# A helical minibinder on the loops of a DUF2141 protein

The surface we looked at was a patch made mostly of loops, where hydrophobic side chains lay among glycines, prolines and arginines. It belonged to a DUF2141 domain-containing protein from Acetobacteraceae, and a helical minibinder of 94 residues covered it.

The target sequence: MIHDRSRLAGLLAFAATSLFCLGAPARGASLTTTIENVPDAKGTIRIALCRKDEFLKRSCDYRTELPATPPKTVATFPDVKPGIYAVQVFQDRNGNGKLDRSFIGMPTEPVGFSRNPVLRFGPPDFAQCAMQVTPAGGAISLRLITR

The starting binder: DEELEEEEREKLIRIVIETLRRLAKELGVSEEKVEEKIEYYKKRLKLNTADDLVNFYKEVVENAFGDKGMLPLYSSPEKFKKFLFKKLEEEESQ

A model of the two together, with the target as the first chain:
Amino acid sequence: MIHDRSRLAGLLAFAATSLFCLGAPARGASLTTTIENVPDAKGTIRIALCRKDEFLKRSCDYRTELPATPPKTVATFPDVKPGIYAVQVFQDRNGNGKLDRSFIGMPTEPVGFSRNPVLRFGPPDFAQCAMQVTPAGGAISLRLITR
Amino acid sequence: DEELEEEEREKLIRIVIETLRRLAKELGVSEEKVEEKIEYYKKRLKLNTADDLVNFYKEVVENAFGDKGMLPLYSSPEKFKKFLFKKLEEEESQ
Repeated sequence: MIHDRSRLAGLLAFAATSLFCLGAPARGASLTTTIENVPDAKGTIRIALCRKDEFLKRSCDYRTELPATPPKTVATFPDVKPGIYAVQVFQDRNGNGKLDRSFIGMPTEPVGFSRNPVLRFGPPDFAQCAMQVTPAGGAISLRLITR
Repeated sequence: DEELEEEEREKLIRIVIETLRRLAKELGVSEEKVEEKIEYYKKRLKLNTADDLVNFYKEVVENAFGDKGMLPLYSSPEKFKKFLFKKLEEEESQ
């Protein structure tokens, strides 16, 4: 009883659908980070979104820097490949691009990490800070530790 | 981790205590609370090895420095241990 492969209508609809699918490819996820407990407006907030092999290094693929805005500074990473990341943050108060340290290697600038890990002795493990970025994106907040 | 010689042990304990006092001043935490915890843990912890002294430092920071204690604990235990022996060596060279 199927006569017609009228078919033609199906093909046209199929072709039209294909044309609309030529739009922009799916982009990465948008991640918004809110950095809390910013003590003052000195310098910049440097934010890095790091994979496990990048964590605690200066080579994280997703990095941003913006003016420090107390008490909160907000930044967005607009195009993040879904995956597992840690966020590492410091307030670069003198603009040298480095986390300044004192005589025992103690940070002298405000510093923070995703999930606000409790440090036992040493910088946090990636697992303590790790979070998933899904294709839906999202938002996180974290809190700087200050002198 | 090996037992420390008694003279070396006594010097390293002093260096840890002096470091804790300096950090208390630099971070603006209660010096009285830091002294209390120094006395408390000095009486209760083993202080025989370098790792024991690193643990003594850790316990005082965790229990006397509040939230700010995360800063002096940022460096690894290994780096802190190296600092202690470097400091000891410097004092013995003077």

Nothing here was measured in an experiment; every structure and binding effect was a computational prediction. A script chose the swaps, and each variant was built on and compared with the current lead, the best design up to that point. All swaps were in the binder.

## Around the target's C-terminus

When we introduced L71V, what we saw was far looser predicted binding. On the binder's fourth helix, L71 had nestled against target M106, P107, I145 and R147. With valine, the binder could not be placed reliably, perhaps because the shorter side chain failed to span these residues. The starting design stayed.

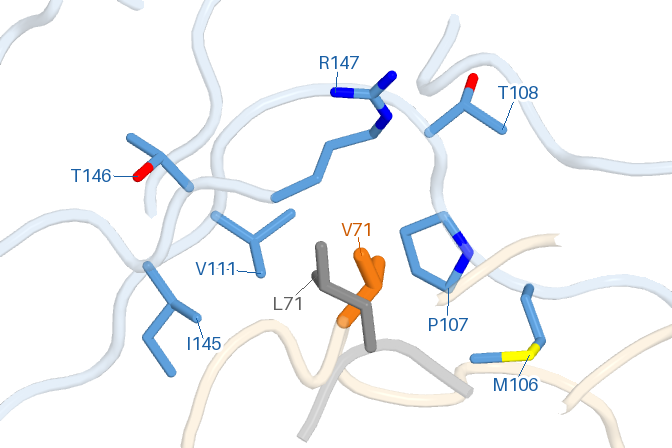
L71V near target M106, P107, I145 and R147, with the old side chain gray, the new one orange and target residues blue. Only one of the repeated predictions is pictured each time, with dashes for its possible hydrogen bonds; the description keeps to bonds found in a majority of the models.

The predicted effect of E26K on target engagement was a large reduction. E26, on helix 1, had only grazed target F103, M106 and R147, yet the variant had no dependable binding mode. Repulsion between lysine and R147 was one possible cause.

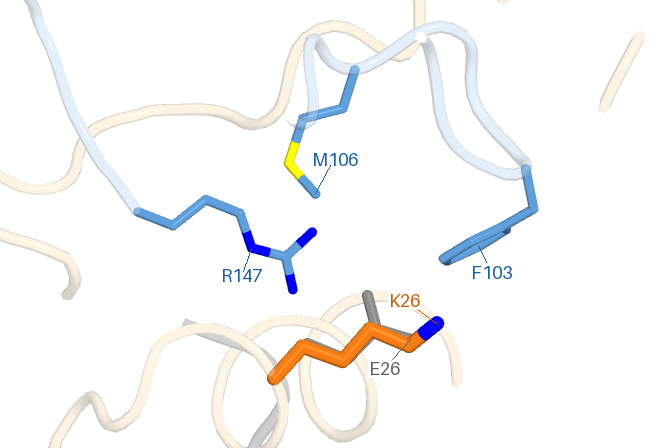
E26K laid onto the earlier design's pose, beside target F103, M106 and R147.

## Helices 3 to 5 against the target's loops

Once M70Q+F83L was made, the modelled interaction was strengthened, and this variant became the current lead. M70 had rested on target L119 and I145; glutamine kept the I145 contact and hydrogen-bonded to the backbone of L119. On helix 5, F83 had touched target F103 and I104, whereas leucine kept only I104. Binder Y74 also gained a backbone hydrogen bond with target G122. Neither swap could be credited alone.

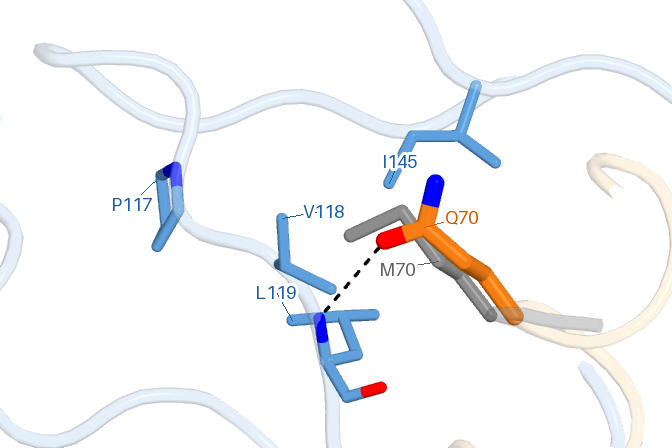
M70Q beside target P117, V118, L119 and I145.

When we introduced V54A, predicted binding was much looser, and the swap was dropped. V54, on helix 3, had been among the side chains surrounding target F121. Alanine offered less surface to that ring, but with no trustworthy model of the complex, the cause remained unclear.

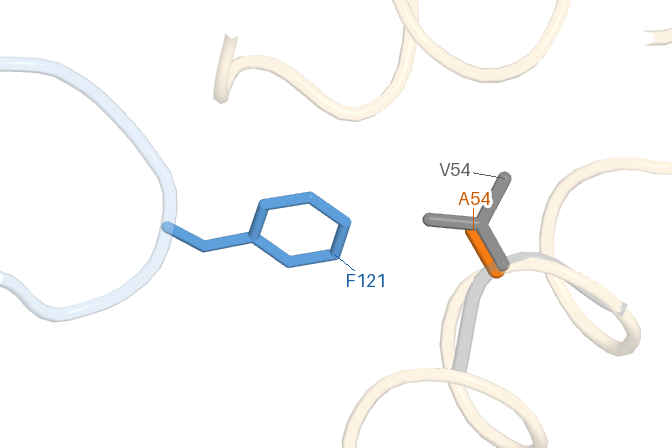
V54A overlaid on the earlier design's pose, next to target F121.

The effect of L71N was sharply reduced engagement in the prediction. Leucine had contacted target M106, P107 and I145 through R147, and asparagine left the binder's position uncertain. Together with the valine result, this suggested a site needing both reach and hydrophobic character.

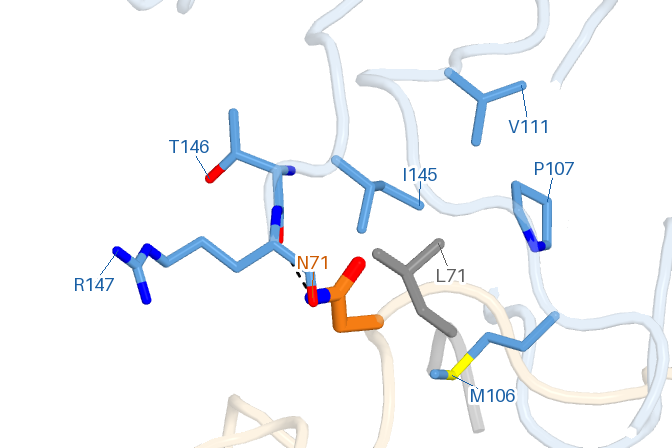
L71N among target M106, P107, V111 and I145 through R147.

Once S75V was made, the predicted interaction was strengthened, and the swap joined the current lead. In the loop after helix 4, serine had hydrogen-bonded to the backbone of target G105. Valine instead lay against I104, G105 and M106, keeping the backbone bond with G122. Nonpolar packing apparently suited this spot, although other contacts shifted too. Binder E26 gained a backbone hydrogen bond to target R147 and Q70 settled against V118 and L119, while binder Y74 lost its R101 contact and its bond with G122.

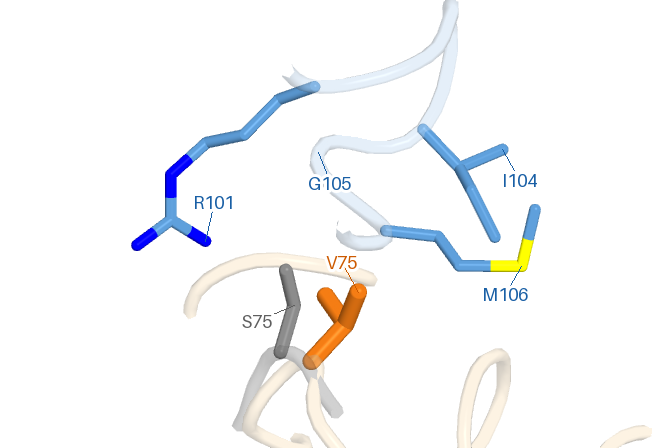
S75V beside target R101, I104, G105 and M106.

## Around target M106 and I145

With L27A introduced, we saw looser predicted binding. L27 had reached from helix 1 to target M106 and R147. Alanine, probably too short, made no lasting contact, and neighbouring E26 lost its bond to R147. Leucine was kept.

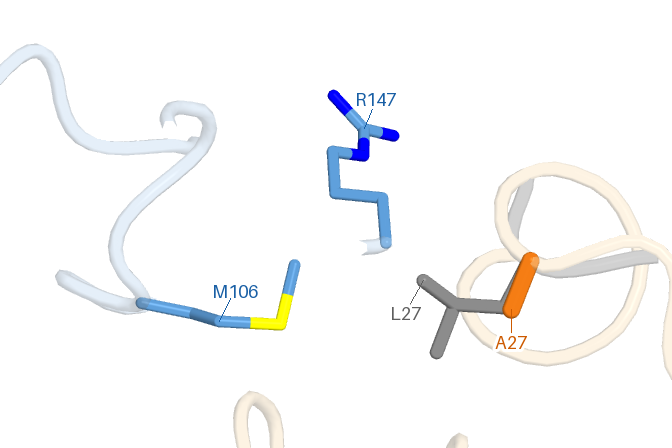
L27A facing target M106 and R147.

The computed effect of Q70W on engagement was a steep reduction. Tryptophan still touched target L119 and I145 and reached V111, but gave up V118 and the hydrogen bond to the L119 backbone. Elsewhere, binder E26 picked up target F103, and binder L73 lost R120. Extra bulk seemed a poor substitute for a well-placed amide.

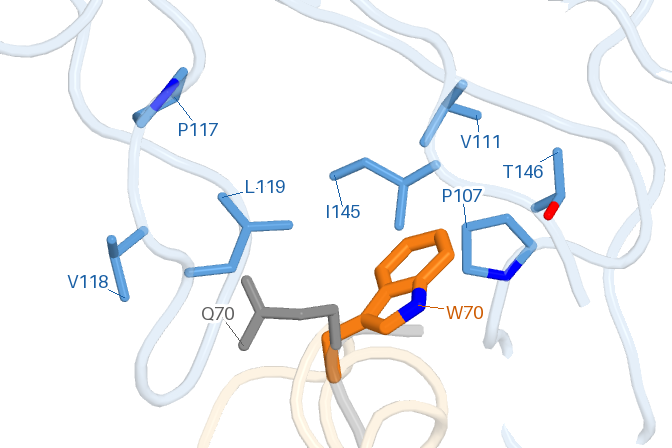
Q70W among target V111, V118, L119 and I145.

Once L23E+V75W was made, the predicted interaction was badly undermined, and no convincing complex emerged. L23 had lain against target F103, I104 and M106, and V75 against I104 through M106. Either a charge in this oily patch or a crowding indole could have been responsible; the variant did not separate them.

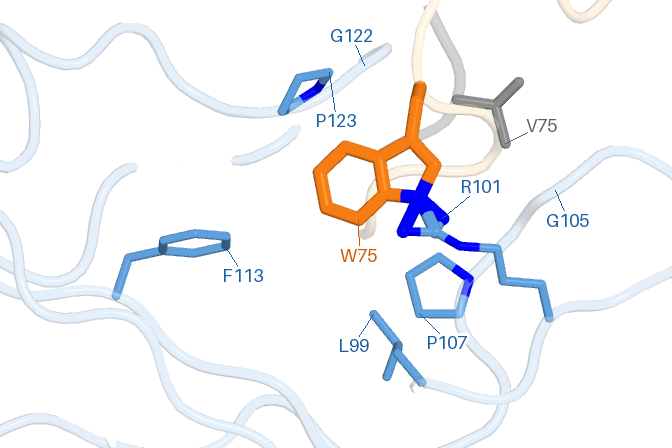
V75W near target R101, G105, P107, F113, G122 and P123.

## The target loop carrying F121

When we introduced L73T, we saw far looser binding in the prediction. L73 had leaned on target R120 and F121 while its backbone hydrogen-bonded with G122. Threonine gave no reliable arrangement. Being shorter, more polar and less suited to a helix, it may have disturbed both packing and backbone alignment.

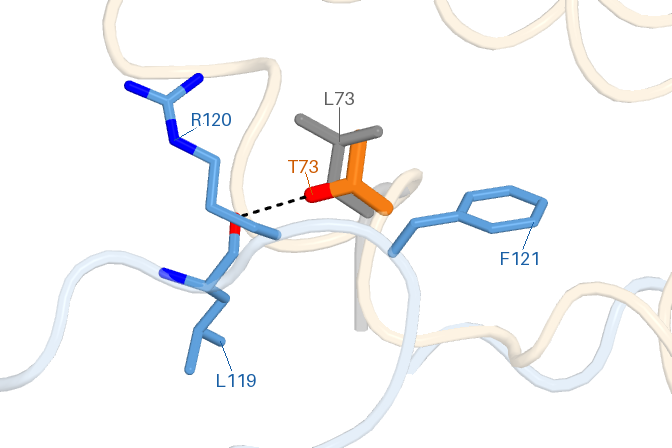
L73T alongside target L119, R120 and F121.

The effect of V54A, this time made on the lead containing V75, was greatly improved predicted engagement, and the variant became the current lead. Alanine touched target F121 as valine had, and binder L71 gained contact with T146. The smaller residue may have allowed closer seating, but the contacts did not really explain the reversal. Since the two backgrounds differed only by S75V, the computed value of this swap apparently depended on its context.

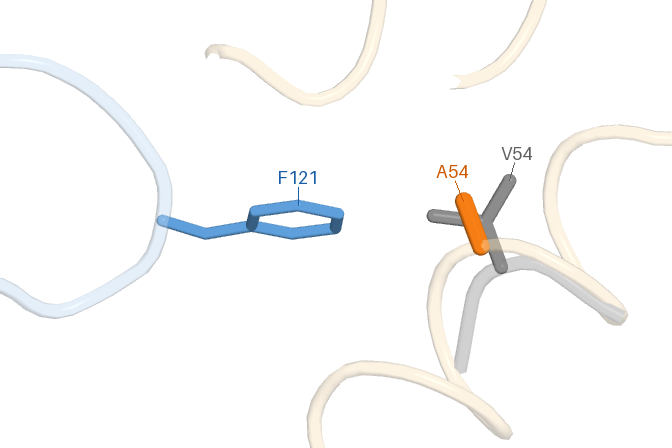
V54A next to target F121.

Once Q70I was made, the modelled interaction was severely undermined. Isoleucine retained target L119 and I145 but lost V118 and the bond to the L119 backbone. Binder K68 and V75 also lost hydrogen bonds to target R147 and G122, respectively, and L71 let go of T146. As with tryptophan, hydrophobic contact seemed unable to replace glutamine's polar anchor.

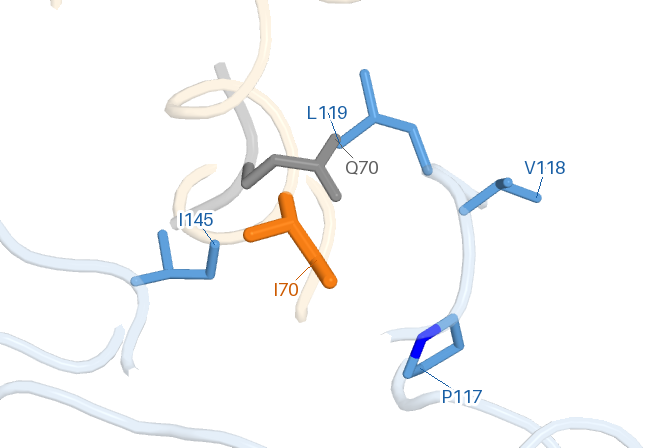
Q70I beside target P117, V118, L119 and I145.

When we introduced K58R+E62P, predicted binding held about steady, and the current lead was retained. Arginine lay against target F121 as lysine had, plausibly because both have a long aliphatic stem. E62 had only brushed target R120, and proline made no consistent contact. Binder K68 lost its hold on R147 without an evident net cost.

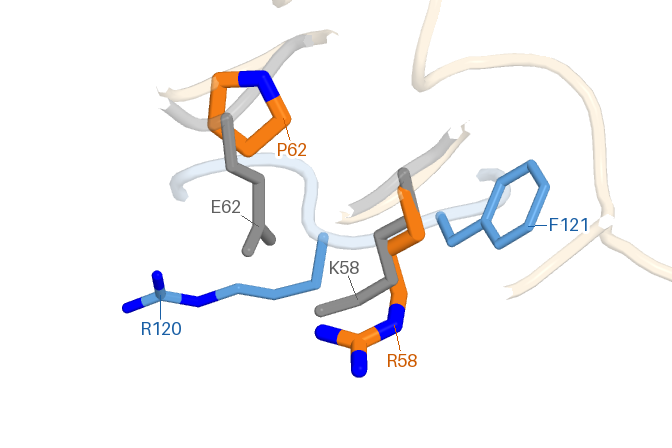
K58R+E62P near target R120 and F121.

## Helix 4 and its neighbours

The predicted effect of Y74N on engagement was a large reduction. Tyrosine had fitted among target P107, V111, F113, L119 and P123, and without it the binder found no well-defined placement. A small amide presumably could not fill the space that the ring had occupied.

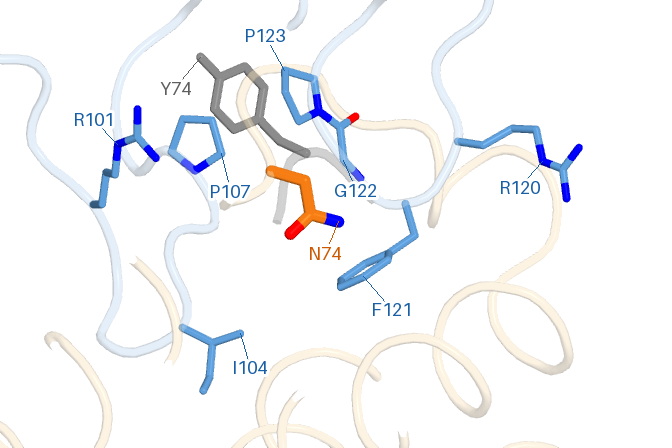
Y74N with target R101, I104, P107 and R120 through P123.

Once L73F+Y74G was made, the computed interaction was greatly weakened, leaving the complex unresolved. L73 had followed target L119 through G122, with Y74 in the adjoining hydrophobic hollow. Losing the tyrosine ring was consistent with the previous result, though the larger residue at 73 might also have contributed.

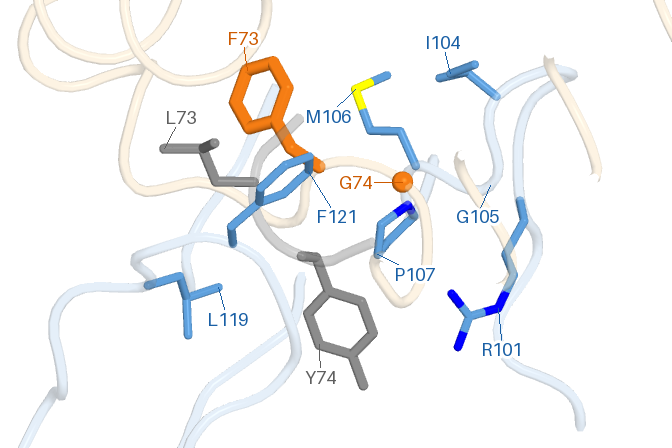
L73F+Y74G laid onto the earlier design's pose, near target M106, P107, L119 and F121.

With L71W+P77M introduced, we saw much looser predicted binding and no credible docking. L71 had bridged target M106 and P107 to the C-terminal residues, while P77 had met F121. Tryptophan may have overfilled its site, or methionine may have altered the start of helix 5; the two effects could not be separated.

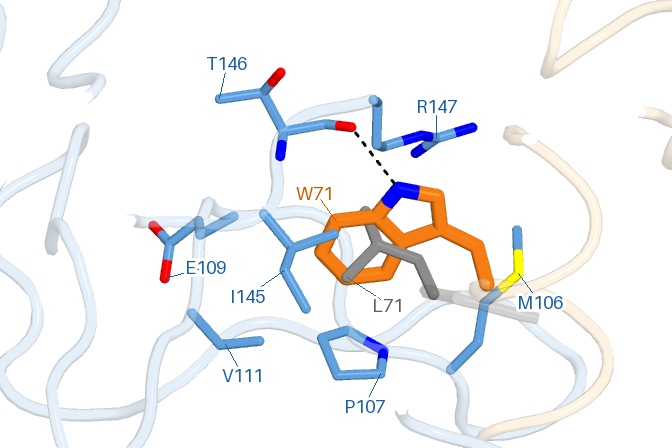
L71W among target M106, P107, E109, V111 and I145 through R147.

The effect of K58E on predicted engagement was a severe reduction. Lysine had flanked target F121, and glutamate left the binding mode uncertain. Since arginine had been tolerated in a paired swap, the position seemed to prefer a long, positive side chain, which could suit an aromatic neighbour.

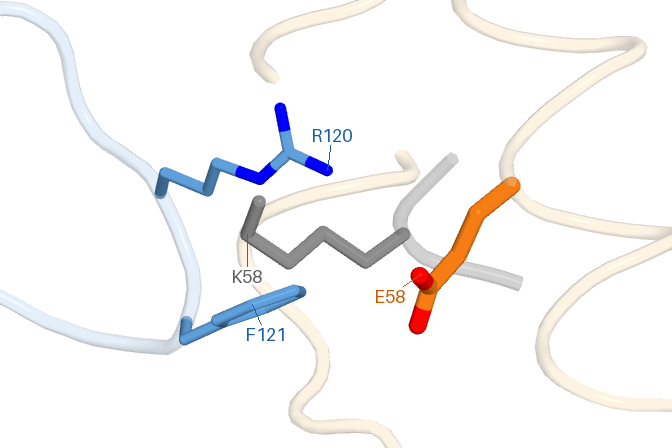
K58E beside target R120 and F121.

## The whole interface

The best design overall carried V54A+M70Q+S75V+F83L. It was predicted to bind far better than the start, with a confidently modelled interface.

Its sequence: DEELEEEEREKLIRIVIETLRRLAKELGVSEEKVEEKIEYYKKRLKLNTADDLANFYKEVVENAFGDKGQLPLYVSPEKFKKLLFKKLEEEESQ

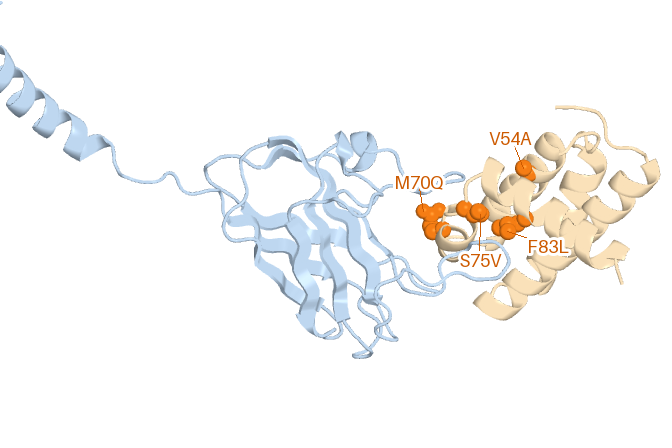
The final complex, with the target pale blue, the binder pale orange and the side chains changed from the start as orange spheres.

So what did this target want? At the centre, the predictions favored leucines at binder positions 71 and 73 and tyrosine at 74, with backbone hydrogen bonds from 73 and 75 to target G122. They preferred glutamine at 70, bonded to the target's L119 backbone, and a compact valine at 75.

Around that core, they favored enclosing target F121 with binder Y57, P77, F80 and a long, positive residue at 58, plus alanine at 54 once V75 was present. On the other flank, binder L23 and L27 covered target M106, and L83 met I104. The predictions argued against smaller or polar residues at 71, 73 and 74, trimming 27, tryptophan or isoleucine at 70, and reversing the charge at 26 or 58.